The target is a bacterial FHA domain-containing protein.

Target sequence: MVKLVLSFQGVLVREYALDRPVLTIGRHQENDIVIDHMGVSGTHARVAVDGQSVILTDLRSTNGTYVNGHRVTEAELRPNDWISIGKHILTFKAGAR

Starting minibinder: QPKPYSEMSGDELTSYFLKRLGLTVDDITEEQFVEQPIALMELAKEDDGEKMLNKVREILESN

Every structure and every verdict on binding here comes from computation, not from experiment.

## Candidate 1

Problem: Would changing the binder's Asp11 to Asn, Val34 to Ala and Ile38 to Gly likely compromise its hold on the target?

Solution: Yes, severely, the prediction says. In the parent, the best design so far, Asp11 in helix 1 hydrogen-bonds to the target's Ser7 and the backbone of Gln9 and Gly10. In helix 2, Val34 and Ile38 rest against the target's Tyr66 and Asn68. No reliable complex emerges, perhaps because smaller side chains cover less surface and glycine loosens a helix. The starting design remains the parent.

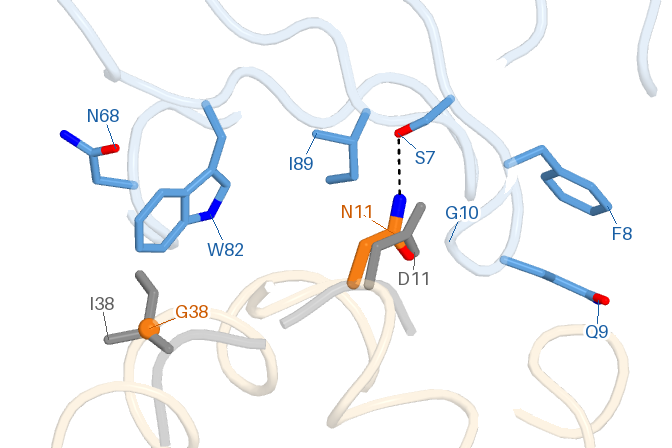
Asp11 to Asn and Ile38 to Gly near the target's Ser7, Gln9 and Asn68, with old side chains gray, new ones orange and target residues blue. In every panel, a dashed line is a polar contact in that particular model; the discussion ignores those that don't recur across predictions.

## Candidate 2

Problem: Does changing Asp11 to Phe, Ile28 to Ala and Ile38 to Val improve binding, or is it a liability?

Solution: It is a large predicted liability, and the binder's placement becomes uncertain. Phenylalanine cannot make Asp11's side-chain hydrogen bonds, a plausible cause. But Ile38 also shrinks, as does Ile28, a loop residue whose backbone bonds to the target's Lys87, so the blame cannot be assigned.

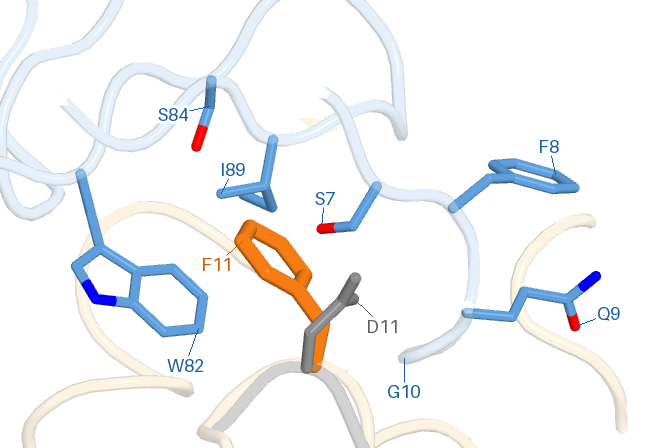
Asp11 to Phe, overlaid on the parent's pose, near the target's Ser7, Gln9 and Trp82.

## Candidate 3

Problem: Is binding preserved, improved or reduced following Met41 to Arg?

Solution: Preserved, in the model. Met41, in helix 2, lies against the target's Trp82, whereas arginine finds no lasting contact. That methionine contact seems dispensable, but the parent is kept, as after any tie.

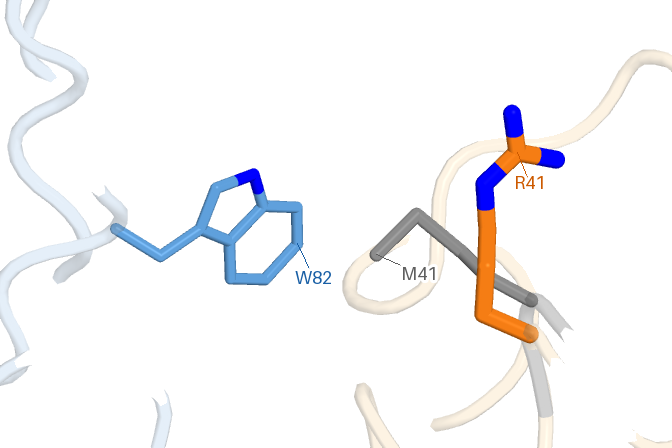
Met41 to Arg beside the target's Trp82.

## Candidate 4

Problem: How would Ile28 to Leu change the interaction with the target?

Solution: It likely wouldn't. Both residues hydrogen-bond to the target's Lys87 through their backbone, which presumably explains why the side chain's branching matters little.

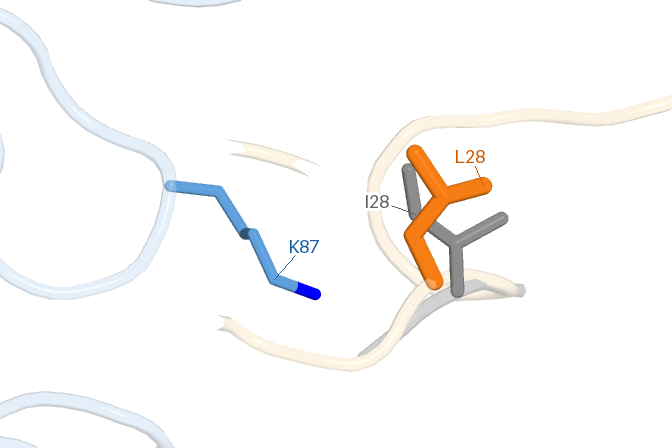
Ile28 to Leu beside the target's Lys87.

## Candidate 5

Problem: Does the binder bind better with Ser9 to Asp, Asp26 to Tyr and Glu30 to His?

Solution: No, it is predicted to bind worse. In the parent, loop residue Ser9 touches the target's Trp82, and loop residue Asp26 grazes its His37 and Lys87. Glu30, in helix 2, meets the target's Asn63, Gly86 and Lys87. Removing acidic groups near that lysine might hurt, but the candidate has no trustworthy pose to check.

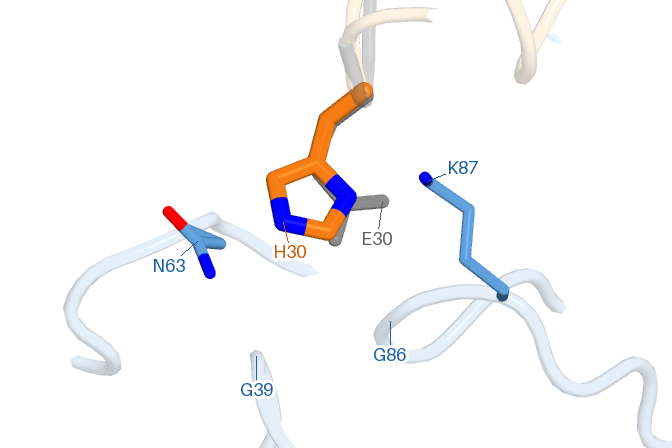
Glu30 to His near the target's Asn63, Gly86 and Lys87.

## Candidate 6

Problem: Might the Asp11 to Gln variant be expected to bind more poorly?

Solution: No; binding should be similar. Glutamine keeps the hydrogen bonds to the target's Ser7, Gln9 and Gly10 and also reaches Ile89. The binder's Ser15 trades packing for a hydrogen bond with the target's Gln9, while its Glu12 leaves the target's Gly10. Hydrogen bonding seems to matter more than charge here. Asp11 stays.

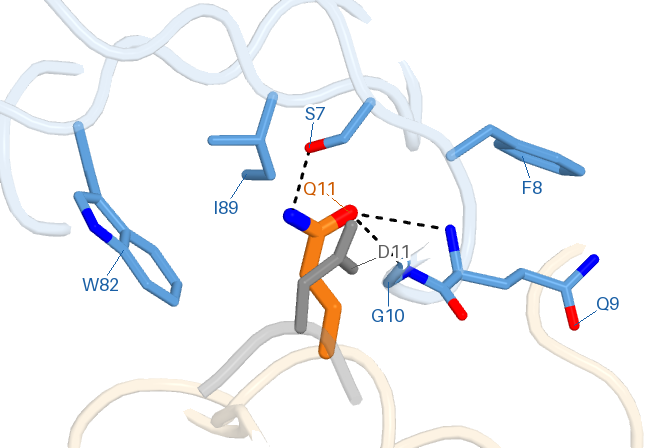
Asp11 to Gln near the target's Ser7, Gln9, Gly10 and Ile89.

## Candidate 7

Problem: Would Phe33 to Ala likely compromise the binder's hold?

Solution: Yes, it would probably weaken it. Phe33 extends from helix 2 onto the target's Lys87 and Ile89, and with alanine the complex cannot be modelled with confidence. The ring probably covers the lysine's hydrocarbon stem and the isoleucine in a way a methyl group cannot.

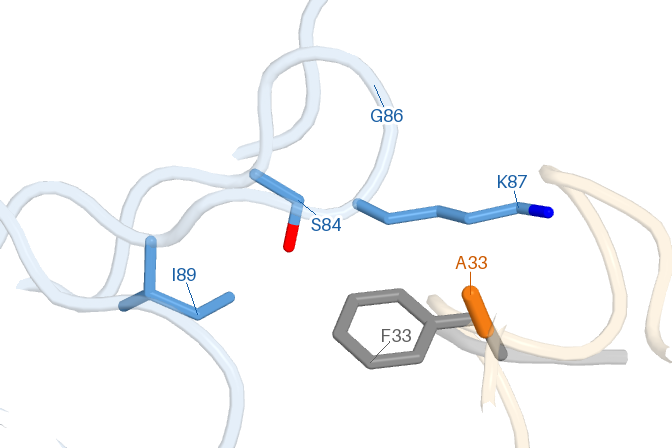
Phe33 to Ala near the target's Lys87 and Ile89.

## Candidate 8

Problem: Does changing Ser15 to Phe, Glu30 to Leu and Val34 to Ser improve binding, or is it a liability?

Solution: It is predicted to be a serious liability, leaving no dependable pose. Phenylalanine may crowd the spot where helix 1's Ser15 meets the target's Gln9, and serine offers the target's Tyr66 less nonpolar surface than valine does. Leu30 removes a charge near the target's Lys87, but none of these effects is isolated.

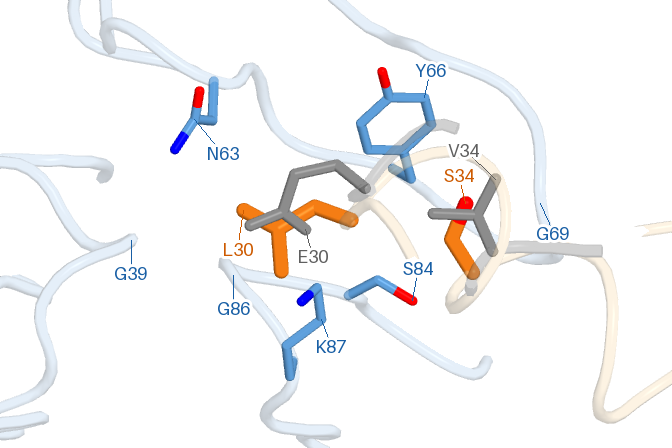
Glu30 to Leu and Val34 to Ser, overlaid on the parent's pose, near the target's Asn63, Tyr66 and Lys87.

## Candidate 9

Problem: Is binding preserved, improved or reduced following Pro37 to Gln?

Solution: Improved, by prediction, and this becomes the parent. Both residues touch the target's Trp82, so the differences lie elsewhere. The binder's Val34 and Ile38 now meet the target's Gly69, and Ser15 bonds to the backbone of its Gln9. Ile38 leaves the target's Asn68, and Asp11 leaves its Trp82. Replacing proline, which lacks a backbone NH, may let helix 2 settle better.

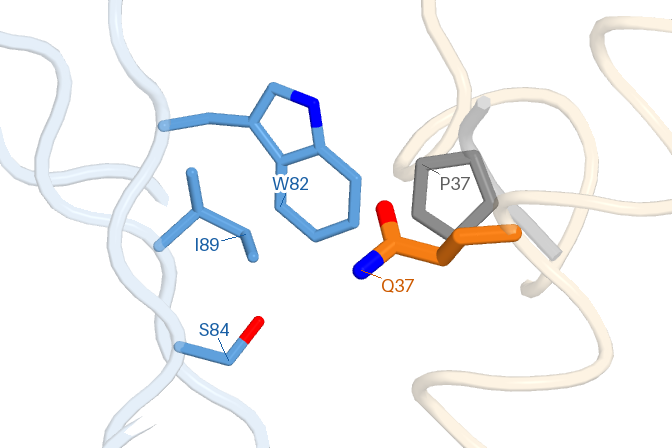
Pro37 to Gln near the target's Trp82, Ser84 and Ile89.

## Candidate 10

Problem: How would Ile28 to Phe change the interaction?

Solution: It should make little difference. The backbone bond to the target's Lys87 survives and the ring adds no contact, so Ile28 stays.

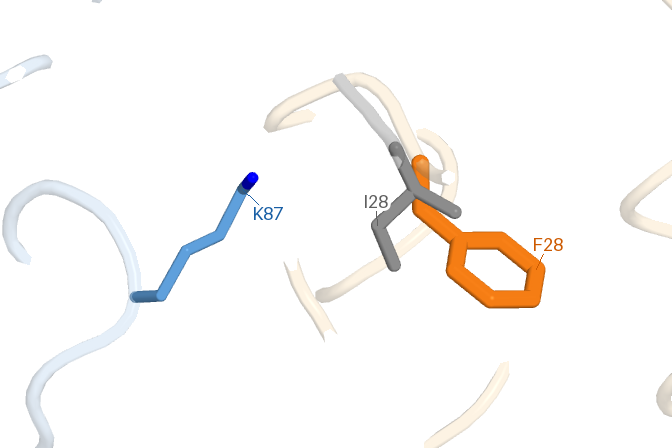
Ile28 to Phe beside the target's Lys87.

## Candidate 11

Problem: Does the binder bind better with Glu12 to Asp, Ile28 to Tyr and Met41 to Val?

Solution: No, far worse in the prediction, with no clear placement. Shorter side chains might lose Glu12's contact from helix 1 to the target's Gly10 and Met41's with its Trp82. Aspartate and valine also suit helices less well. Yet positions 28 and 41 each tolerate a different change alone, so the cause is unresolved.

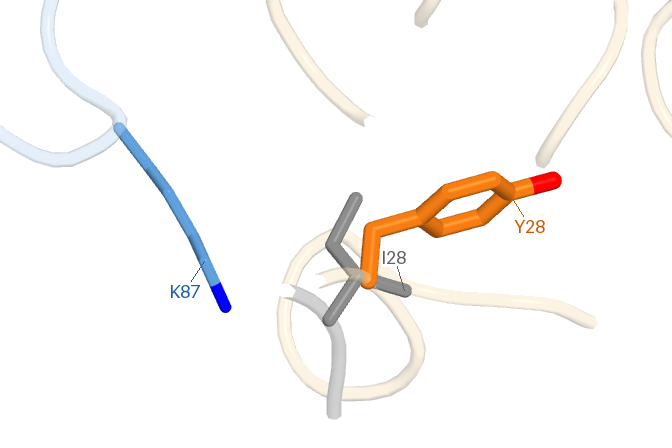
Ile28 to Tyr beside the target's Lys87.

## Candidate 12

Problem: Might the Val25 to Tyr variant be expected to bind more poorly?

Solution: Yes, poorer binding is expected. Like valine, tyrosine at this loop position nestles against the target's Phe8, Gln9 and Lys87 and keeps a backbone hydrogen bond to Lys87. The contacts do not explain the loss, though the bulkier ring may fit less comfortably.

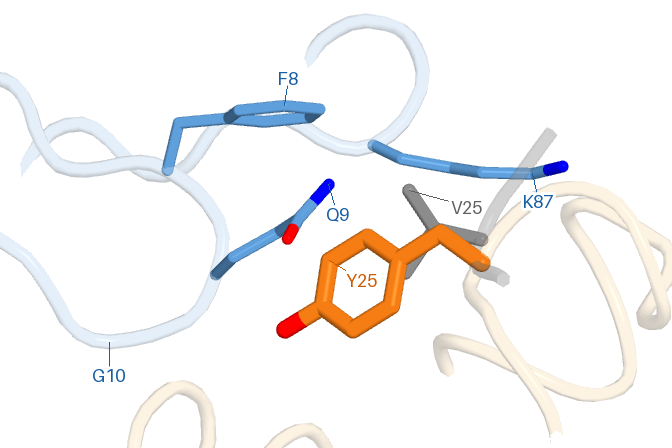
Val25 to Tyr near the target's Phe8, Gln9 and Lys87.

## Candidate 13

Problem: Would Asp26 to Asn, Glu31 to Gln and Gln37 to Lys likely compromise the binder's hold?

Solution: Yes, a large loss is predicted, and the pose is uncertain. Asp26 only brushes the target's His37 and Lys87, as helix 2's Glu31 does its Tyr66, while Gln37 rests on its Trp82. Every change makes the binder more positive, which may be unwelcome near the target's Lys87.

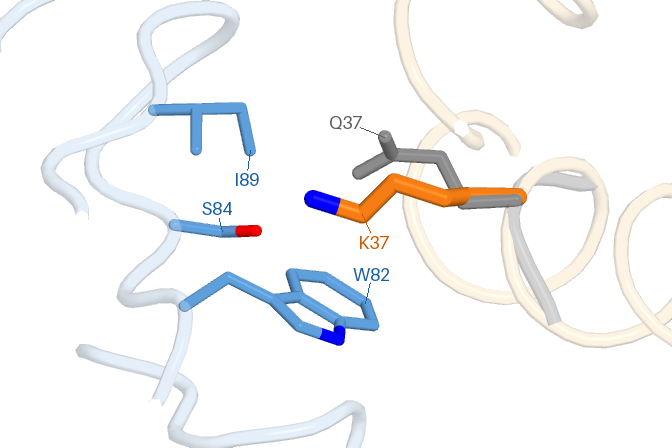
Gln37 to Lys, overlaid on the parent's pose, near the target's Trp82 and Ile89.

## Candidate 14

Problem: Does Gln37 to Met improve binding, or is it a liability?

Solution: It improves predicted binding and gives the new parent. Methionine keeps the contact with the target's Trp82 and adds its Ile89, although the binder's Ser15 loses its bond to the target's Gln9 backbone. A long, flexible, nonpolar side chain plausibly suits this hydrophobic patch on the target's strands.

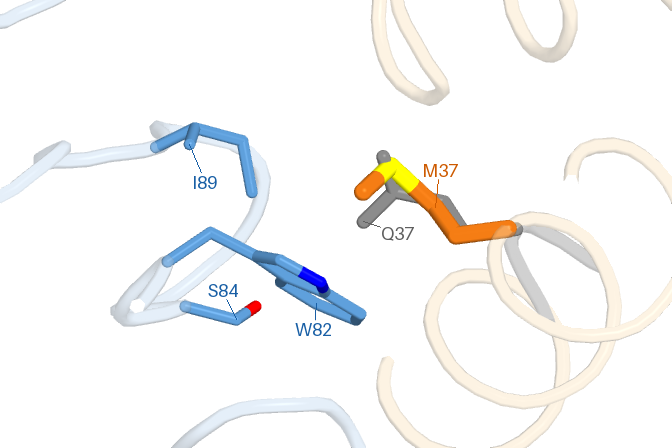
Gln37 to Met near the target's Trp82 and Ile89.

## Candidate 15

Problem: Is binding preserved, improved or reduced following Thr29 to Arg, Glu31 to Arg and Met37 to Ala?

Solution: Greatly reduced, according to the model, which finds no convincing pose. Loop residue Thr29 skims the target's Lys87, and Glu31 its Tyr66 and Arg71, so the arginines could face like charges. Alanine is also probably too short to span the target's Trp82 and Ile89. Either effect could contribute.

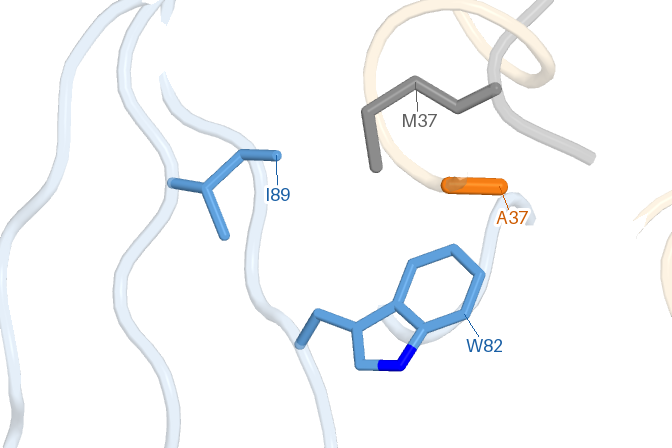
Met37 to Ala near the target's Trp82 and Ile89.

## Candidate 16

Problem: How would Asp11 to Gln, Asp26 to Ser and Val34 to Asp change the interaction?

Solution: They are expected to weaken it sharply, and no firm pose results. Gln11 is neutral alone on the starting design, which casts suspicion on the others. Asp34 puts a charge where valine lies against the target's Tyr66 and Gly69, and Ser26 removes one near its Lys87.

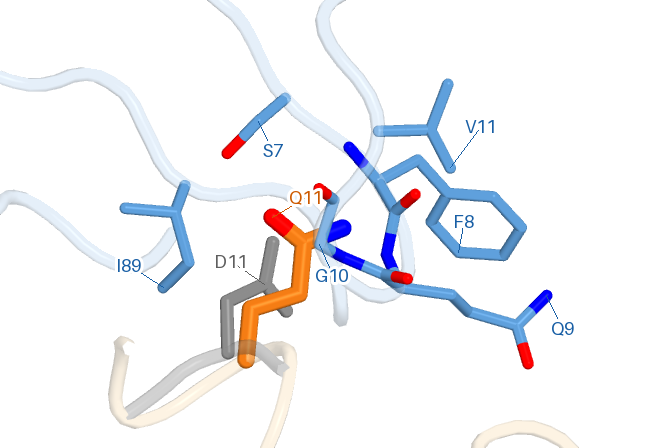
Asp11 to Gln, overlaid on the parent's pose, near the target's Ser7, Gln9 and Gly10.

## Candidate 17

Problem: Does the binder bind better with Asp26 to Gly?

Solution: No, it is predicted to bind far worse, with its position in doubt. Asp26's faint contacts with the target's His37 and Lys87 hardly explain this. The aspartate may attract the lysine or shape the loop carrying the binder's Val25 and Ile28, which glycine could loosen. Its loss may also contribute in Candidates 5, 13 and 16.

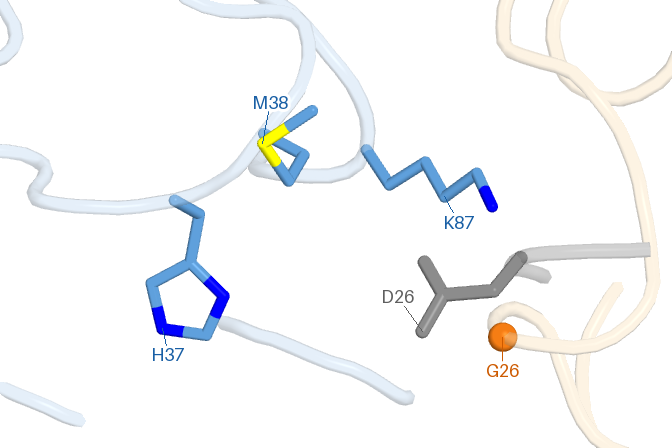
Asp26 to Gly near the target's His37, Met38 and Lys87.

## Candidate 18

Problem: Might a variant with Asp26 to Phe, Thr29 to Ile and Ile38 to Val be expected to bind more poorly?

Solution: Yes, much poorer binding is expected, without a credible pose. Nonpolar groups replace polar ones beside the target's Lys87, and valine shortens a side chain touching its Gly69 and Trp82. Losing Asp26 is again a suspect, though not separable from the rest.

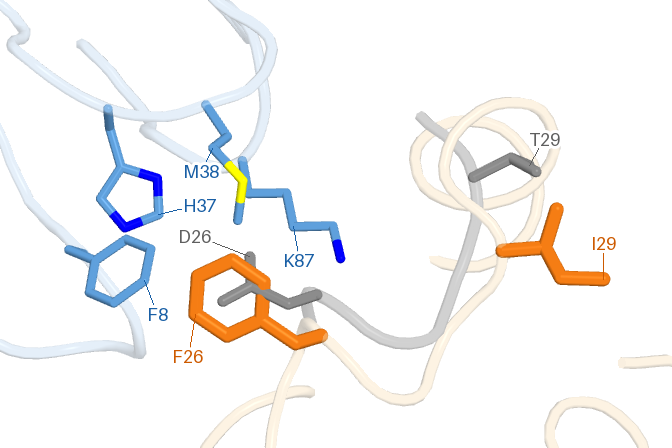
Asp26 to Phe and Thr29 to Ile near the target's Phe8, His37 and Lys87.

## Candidate 19

Problem: Would Glu30 to Leu, Met37 to Gln and Met41 to Arg likely compromise the binder's hold?

Solution: Unlikely; the hold is predicted to tighten, and all three changes are kept. Leu30 gives up glutamate's hydrogen bond to the target's Asn63 and its contact with Lys87, but still sits against Asn63 and Gly86. Gln37 retains the target's Trp82 and Ile89, Arg41 touches Trp82, and Ser15 regains its bond to the target's Gln9 backbone. Earlier, Gln37 trails methionine and Arg41 is neutral, which hints at Leu30, but no candidate isolates it.

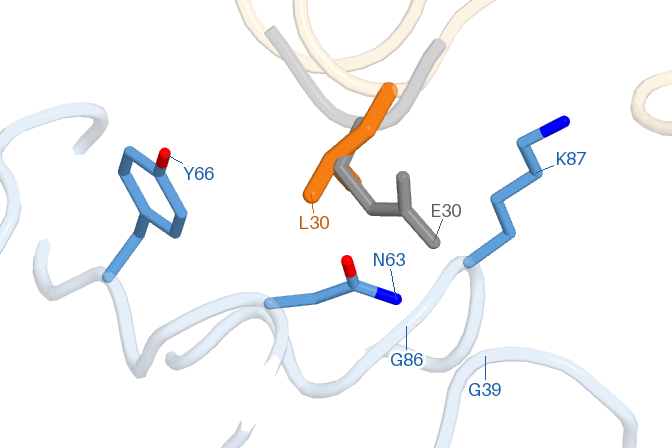
Glu30 to Leu near the target's Asn63, Gly86 and Lys87.

## What the target wants

The best design is Candidate 19, which differs from the start by Glu30 to Leu, Pro37 to Gln and Met41 to Arg. Its interface is modelled with confidence, and its predicted binding is far better than the start's.

Final sequence: QPKPYSEMSGDELTSYFLKRLGLTVDDITLEQFVEQQIALRELAKEDDGEKMLNKVREILESN

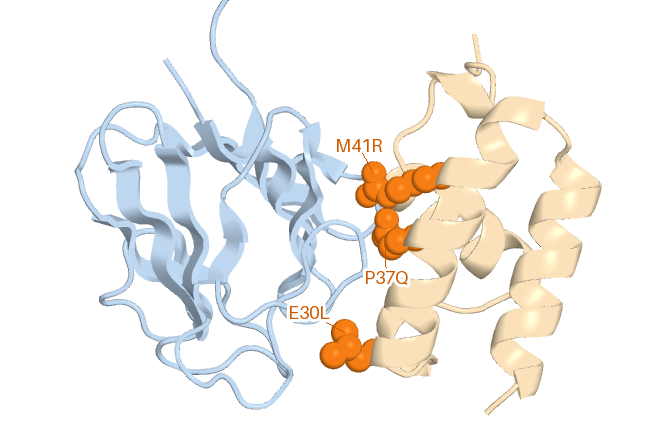
The whole final complex, with the target pale blue, the binder pale orange and side chains that differ from the start as orange spheres.

The predictions favor a hydrogen-bonding side chain, Asp or Gln, at binder position 11, facing the target's Ser7, Gln9 and Gly10, with Ser15 assisting. In the loop, they favor compact Val25 and acidic Asp26. Position 28 bonds to the target's Lys87 through its backbone and accepts Ile, Leu or Phe.

Along helix 2, they favor Phe33's ring over the target's Lys87 and Ile89, and Gln or Met rather than Pro at position 37, against its Trp82. Nonpolar Leu30, Val34 and Ile38 complete this face in the best design, though none is tested alone. Position 41 accepts Met or Arg.

The clearest changes to avoid are Val25 to Tyr, Asp26 to Gly and Phe33 to Ala. Shrinking Val34 or Ile38, or adding positive charge near the target's Lys87 and Arg71, also looks unfavorable, but only on the evidence of combined changes.